Designing a minibinder against a Kribbella glyoxylase-like hydrolase

A loop tryptophan, close to an arginine and a leucine, was the landmark of the binding site on this glyoxylase-like metal-dependent hydrolase (beta-lactamase superfamily II) from Kribbella.

Target sequence: MVDGSGVTLVDAGVGPVGGEAAEWLGVSGRLPRLLAQVGVEVTDVDAVVLTHVHLDHVGWASDGVRPTFPRAEYVVQRAELEHVRGGPTYLSRIRPIEDAGQLRVVDGETRLRGMRLLPTPGHTPGHQAVVTERAVLAGDAFVHPAQARWPELSYVYERDPAVAATSRRELLALAAATGVPIAAAHPHPTLKVQPETTHRADGWRIEAGVSGGDGREVCPPYRVQR

Starting 91-residue minibinder: MDEFRRSVERIREIRRSGRKGPLIIYVGYVRSRGESILILLQMILQQPPDEDPSDREELMEAYREEVEEYRRSPDDDDDESIRIYIFVVDD

Co-folded model of the target and the binder:
Amino acid sequence: MVDGSGVTLVDAGVGPVGGEAAEWLGVSGRLPRLLAQVGVEVTDVDAVVLTHVHLDHVGWASDGVRPTFPRAEYVVQRAELEHVRGGPTYLSRIRPIEDAGQLRVVDGETRLRGMRLLPTPGHTPGHQAVVTERAVLAGDAFVHPAQARWPELSYVYERDPAVAATSRRELLALAAATGVPIAAAHPHPTLKVQPETTHRADGWRIEAGVSGGDGREVCPPYRVQR
Amino acid sequence: MDEFRRSVERIREIRRSGRKGPLIIYVGYVRSRGESILILLQMILQQPPDEDPSDREELMEAYREEVEEYRRSPDDDDDESIRIYIFVVDD
Repeated sequence: MVDGSGVTLVDAGVGPVGGEAAEWLGVSGRLPRLLAQVGVEVTDVDAVVLTHVHLDHVGWASDGVRPTFPRAEYVVQRAELEHVRGGPTYLSRIRPIEDAGQLRVVDGETRLRGMRLLPTPGHTPGHQAVVTERAVLAGDAFVHPAQARWPELSYVYERDPAVAATSRRELLALAAATGVPIAAAHPHPTLKVQPETTHRADGWRIEAGVSGGDGREVCPPYRVQR
Repeated sequence: MDEFRRSVERIREIRRSGRKGPLIIYVGYVRSRGESILILLQMILQQPPDEDPSDREELMEAYREEVEEYRRSPDDDDDESIRIYIFVVDD
């Protein structure tokens, strides 16, 4: 890319058919094929920002031997790495990246490639959201739209429900203050996604969804009501 | 299907145009209706006692709506998805 500023992934999906997510969660994915559909090869990816280290967010991070994105720096919060070190997901997906010298550990709020990486603990100790001009990419800080209306509603697999609720309130306050919507990692199936419709001649931005399912675009970010 | 292909073509055209800006690709997957219902039910059952019955009724309404949607259209497979944000950093 002669004039491109690079490609950043936020999270690395569920991994391939027959992988660990397929065995444990019953889901599998096609991330490299989705990327190819939009003209992105694995060698085009300069960074992979991990919101946290759960199997369905790091499935394509590596194949257990080598990083899937050979030129990328993979970015994770120190608290998250400390939380998962020595465990099965770390060993199968993150250790190969660390061994390849491609792991970048950050500590607290960090600016990277036009994004702000914001600690939002609770779901996991080192969970982080990615704040952009178009959306707050919230990872699993929200796992159901009801948590946008009632941030105190806890998810049974939150490591620390009280801290997770605080993080949700902080993201909701940020969204309200900036007018930027919150985008969950797991779009709600009853929401419909509007197609991204154009760039503009001057200072354009676009937001487009690409789904690997039946070709439908995924649902839009959560809206904040007040 | 034609909308999907048109969206992909538009993304490719923007990338070919040479406009500067970071390409941020947010990777996730669409949650099954069954799992979404179970998560919501778990949240209802874990709700502490509350003096505000209108909040509880809103939550129950959301639950009923998801159950009704499930009955009309049972689960599809969960699929990975990407959402693409292109930002013009300067000019």

The binder's first strand paired with the target's strand at T8 and V10. Its first helix lay against target V38, its second against H144 and Y155, and its third against that tryptophan, W150. All structures and binding effects here were computed, and would need confirming by experiment.

Each variant was compared with the parent sequence, the best design up to that point, and its swaps were kept only if it did better. Swapped residues belong to the binder, and the partners they touch belong to the target.

1. R10H and R31Y. R10, in the first helix, had no steady partner, while loop residue R31 lay against H186 and hydrogen-bonded to the backbone of V143 and P187. Predicted affinity was essentially unchanged. Y31 stayed against H186 and bonded to its backbone, perhaps offsetting the lost bonds.

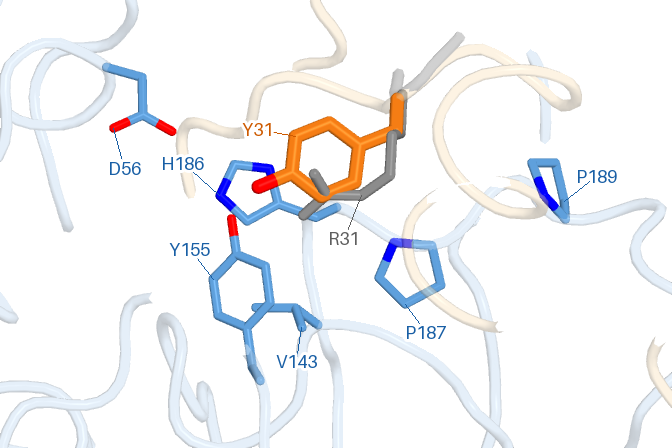
R31Y near target V143, H186 and P187, with the old side chain gray, the new one orange and target residues blue. Each close-up shows one of several predicted models, with close polar atoms joined by dashes; the text counts only contacts that most of the models share.

2. S32D and E58Y. Loop residue S32 had no regular contact, and E58, in the third helix, formed a salt bridge with R149 and rested on W150. Computed binding held level. D32 grazed P189 and Y58 still covered W150, suggesting that the salt bridge was dispensable.

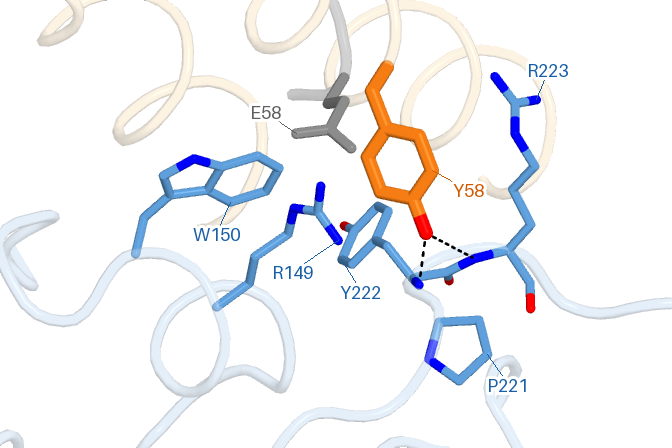
E58Y beside target R149 and W150.

3. G21Y and I82E. The loop backbone at G21 hydrogen-bonded to S5, and I82, in the second strand, leaned on L34. This variant was predicted to bind more tightly and became the parent sequence. In a shifted pose, Y21 lay against R113, while E82 hydrogen-bonded to W60 and the backbone of V14, R30 and L31, the partners of binder E80 in the starting design. A carboxylate suits such a pocket because it can accept bonds from backbone amides and an indole NH. That plausibly helped, although the two swaps were not separated.

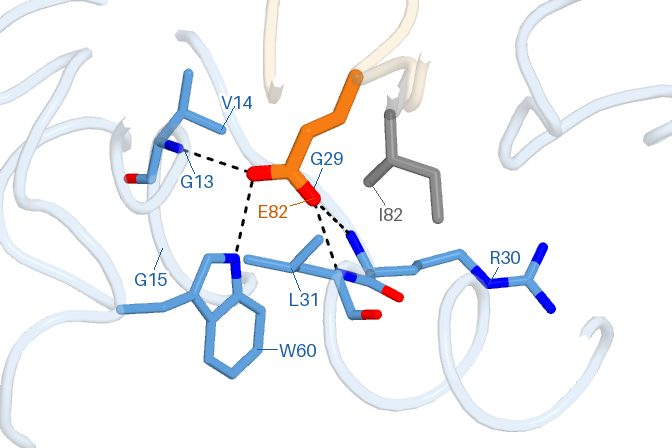
I82E among target V14, R30, L31 and W60, with the old binder laid onto the new pose.

4. R10L, D55L, L59M and E82F. R10 brushed R205, D55 and L59 in the third helix touched W150, L59 also met L153, and E82 filled the W60 pocket. Predicted affinity decreased. L10 had no partner, and L55 and M59 preserved the packing. F82 lay against V14, S28, G29 and L34 without the glutamate's hydrogen bonds, the likeliest source of the loss.

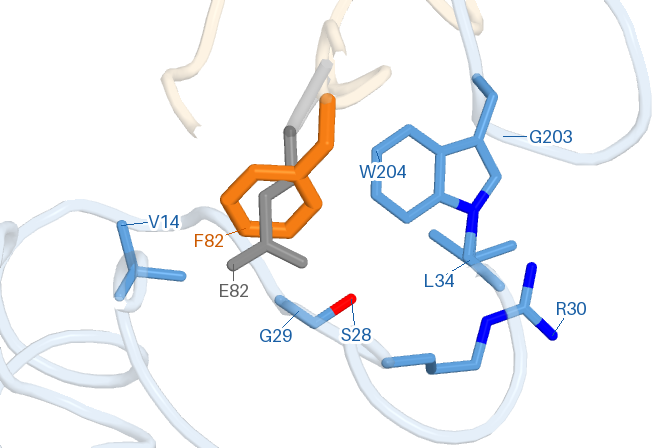
E82F near target V14, S28, G29 and L34.

5. Y21E, E58G, L59V and E66K. Y21 touched R113, E58 met R149 and W150, L59 covered W150 and L153, and E66, further along the third helix, hydrogen-bonded to H188. The modelled interface deteriorated sharply. E21 only skimmed G6, and none of the three new helix residues held a steady contact. Shorter side chains and a charge reversal probably loosened this helix from the target, and glycine may have destabilized it, but no single swap could be blamed.

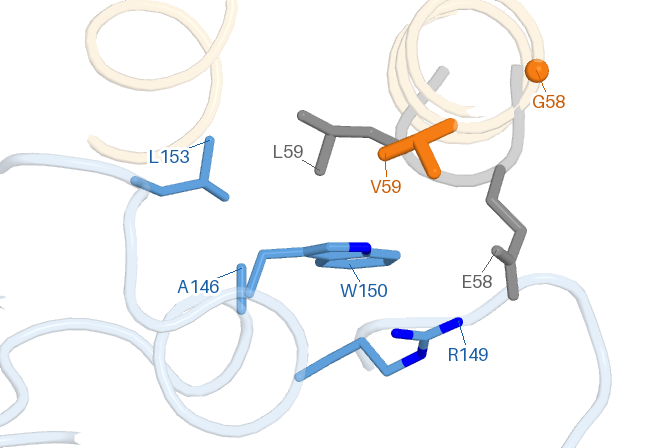
L59V and E58G opposite target R149, W150 and L153.

6. F4V, R15L, I37A and I86V. In the first helix, F4 touched R216, and R15 bonded to the G39 backbone and formed a salt bridge with D44. I37 had no partner, and I86 rested on V38. Predicted affinity stayed about the same. V4 and L15 made only glancing contacts, A37 made none, and V86 met W204, so the arginine's polar bonds appeared optional.

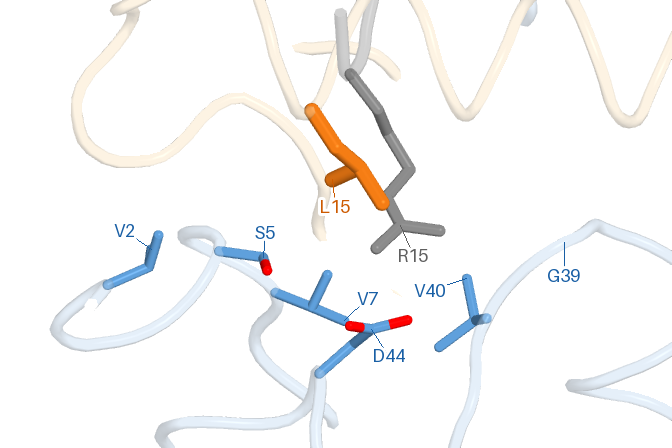
R15L near target G39 and D44.

7. R15M and I24M. R15 held G39 and D44, and I24, in the first strand, sat against M115 and T132. There was no clear change in computed binding. M15 lay on V7 and D44, and M24 reached further, to V10 and L137. Lost hydrogen bonds at binder L23 and Y26 may have cancelled that extra packing.

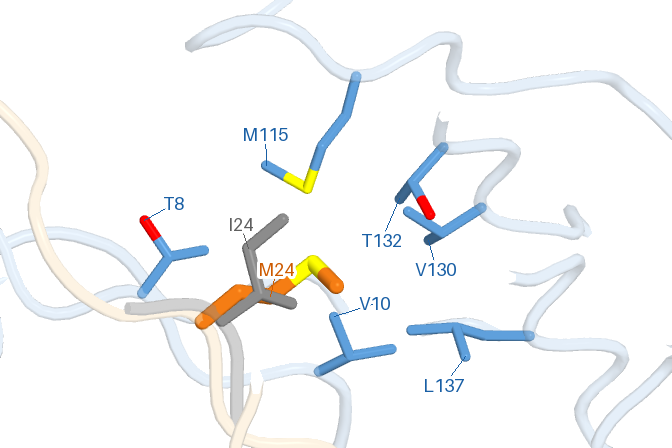
I24M among target V10, M115, T132 and L137.

8. L23I, S36E, M43L and E82L. L23 paired with the backbone of G6 and T8. In the second helix, S36 touched H188, and M43 lay among H144, Q147, L153 and Y155. E82 was bonded into the W60 pocket. The variant was predicted to bind more weakly. I23 lost the G6 bond, E36 added L191, and L43 kept the methionine's partners. L82 lay out of the pocket against L34 and L35, again suggesting that hydrophobic contact could not replace the carboxylate's bonds.

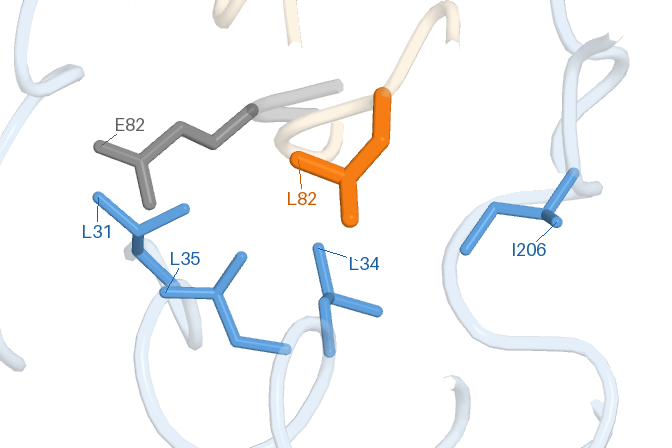
E82L near target L34 and L35, with the old binder laid onto the new pose.

9. S7L and Y26S. S7, in the first helix, had no partner. Y26, in the first strand, nestled against V10, L137 and A183 to A185, with hydrogen bonds to the surrounding backbone. Computed binding hardly moved. L7 reached W204, while S26 retained only L137. The new leucine contact may have compensated, but the contacts did not really explain why so well connected a tyrosine could go.

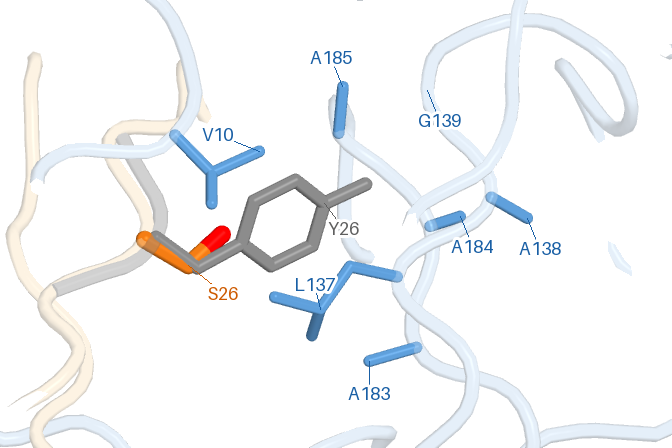
Y26S near target V10, L137 and A183 to A185.

10. R15H, P22I, S32T and E58A. R15 bonded to G39 and D44, P22 touched G6, S32 skimmed P189, and E58 met R149 and W150. The modelled interface neither improved nor deteriorated. H15 turned to M1 and V2, I22 met R113, T32 stayed near P189, and A58 still touched W150. Apparently neither the R15 nor the E58 salt bridge was needed.

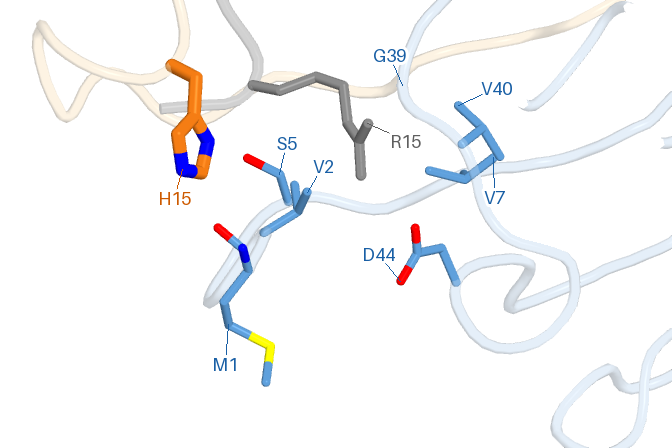
R15H near target M1, V2, G39 and D44.

11. F4L, S81A, I84A and Y85K. F4 touched R216 and loop residue S81 had no partner. In the second strand, I84 lay on L34 and V38, and Y85 on G209 and C219. Predicted affinity was comparable to that of the parent sequence. L4 had no steady contact and the other three made only light ones, around S28 to L34, implying that the original packing contributed little.

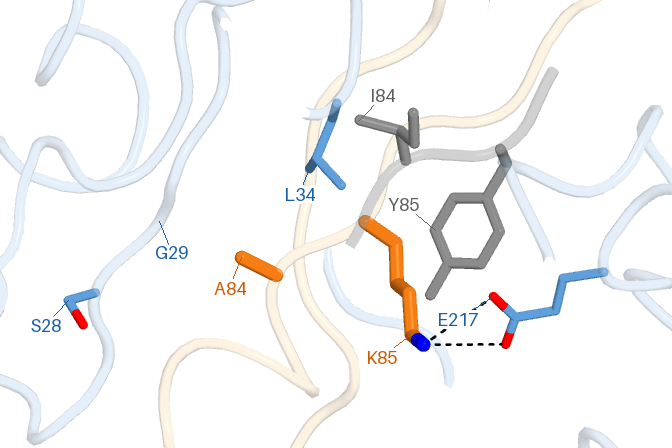
I84A and Y85K near target S28, G29 and L34, with the old binder laid onto the new pose.

12. E58I and I84A. E58 engaged R149 and W150, and I84 covered L34 and V38. Computed binding went neither up nor down. I58 stayed on W150, and A84 merely brushed V27, S28 and L34. Position 58 seemed to accept varied side chains that still reached the tryptophan.

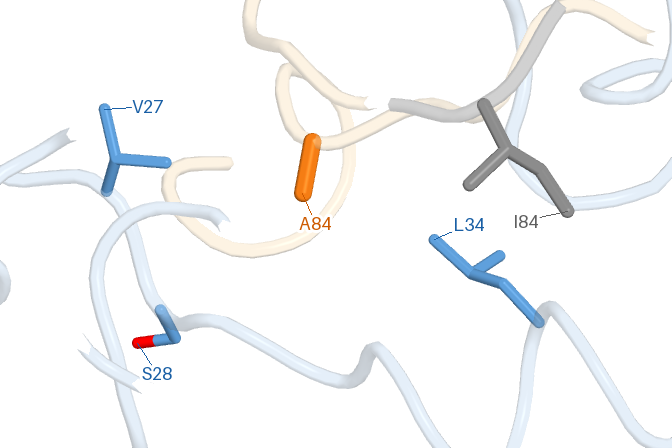
I84A near target V27, S28 and L34, with the old binder laid onto the new pose.

13. Y21S, R33K, I37M and I39L. Y21 rested on R113. In the second helix, R33 touched P189 and T190, I37 had no partner, and I39 met H144 and Y155. The variant was predicted to bind about as tightly as the parent sequence. K33 kept its partners, M37 found none, and L39 lay on V143 and Y155. S21 lost R113 at no evident cost, pointing to E82 as the more useful swap of variant 3.

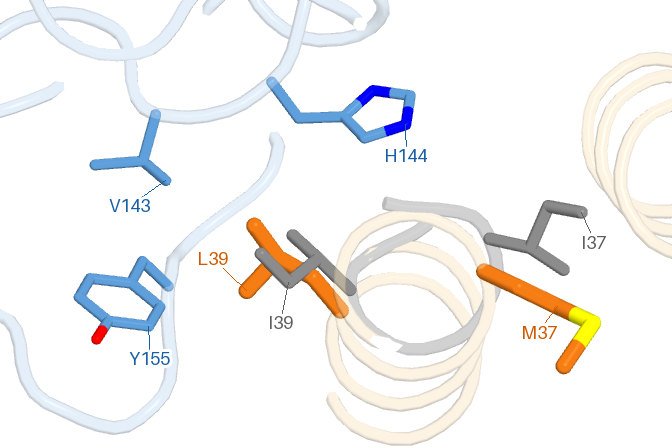
I39L and I37M, shown with target V143, H144 and Y155.

14. Y26E, Q42L, S81T and E82T. Y26 filled the hollow by L137 and A185, Q42 touched V156, S81 had no partner, and E82 bonded to W60 and nearby backbone. Predicted affinity was lower. E26 kept only L137, L42 and T81 made faint contacts, and T82 lay on L34. Threonine was presumably too short, and lacked the charge, to serve the pocket, although a carboxylate in the largely nonpolar hollow at position 26 could also have hurt.

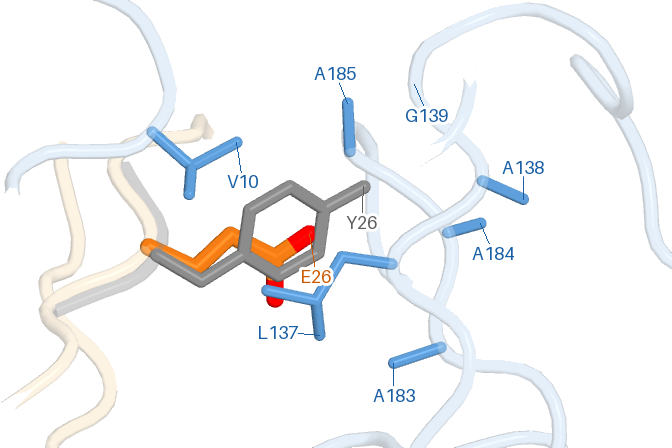
Y26E near target V10, L137 and A183 to A185.

15. I24V, Y29Q, R83V and F87Y. I24 touched M115 and T132, and Y29 lay on V14 and V27, its backbone bonded to A185 and H186. R83 formed a salt bridge with E217, and F87 sat against R134, A135 and L137. Predicted affinity increased, and these swaps were kept. V24 retained M115, V83 grazed L34, and Y87 kept the phenylalanine's partners. Q29 preserved the tyrosine's contacts and added a side-chain hydrogen bond to H186, while binder E80 gained a salt bridge with R30. These polar additions may explain the gain, but no swap was tested alone.

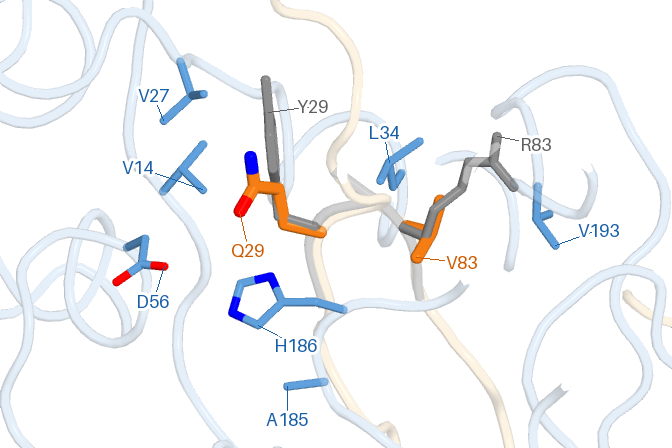
Y29Q and R83V near target V14, V27, L34, A185 and H186.

Variant 15 was the best design overall. It carried G21Y, I24V, Y29Q, I82E, R83V and F87Y, had a confidently modelled interface, and was predicted to bind more tightly than the starting design.

Final sequence: MDEFRRSVERIREIRRSGRKYPLVIYVGQVRSRGESILILLQMILQQPPDEDPSDREELMEAYREEVEEYRRSPDDDDDESEVIYIYVVDD

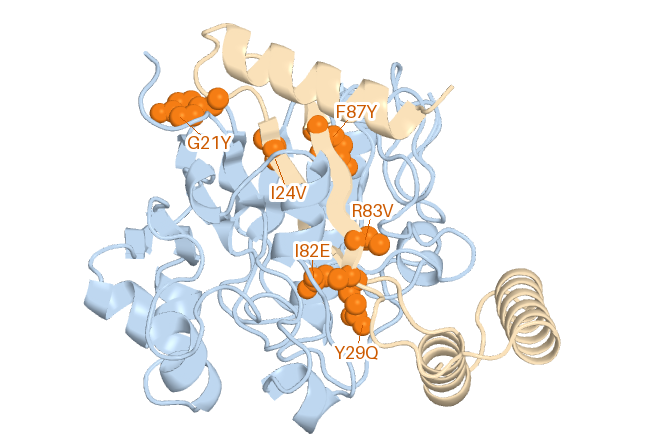
The final complex, with the target pale blue, the binder pale orange and side chains that differ from the start as orange spheres.

For this target, the predictions favored a binder strand, residues 23 to 27, paired along target T8 to V10, and above all a glutamate at binder position 82, bonded to target W60 and the neighboring backbone. Every variant with phenylalanine, leucine or threonine there had lower predicted affinity, though each carried other swaps. More tentatively, they favored a hydrogen-bonding glutamine at 29 beside target H186, hydrophobic side chains at 39 and 43 near target H144 and Y155, and leucine at 59 against target W150 and L153. The salt bridges from binder positions 15 and 58 and the bulk at 21 and 84 appeared negotiable. The changes to avoid were removing the carboxylate at 82 and stripping the third helix of its contacts at 58, 59 and 66 together.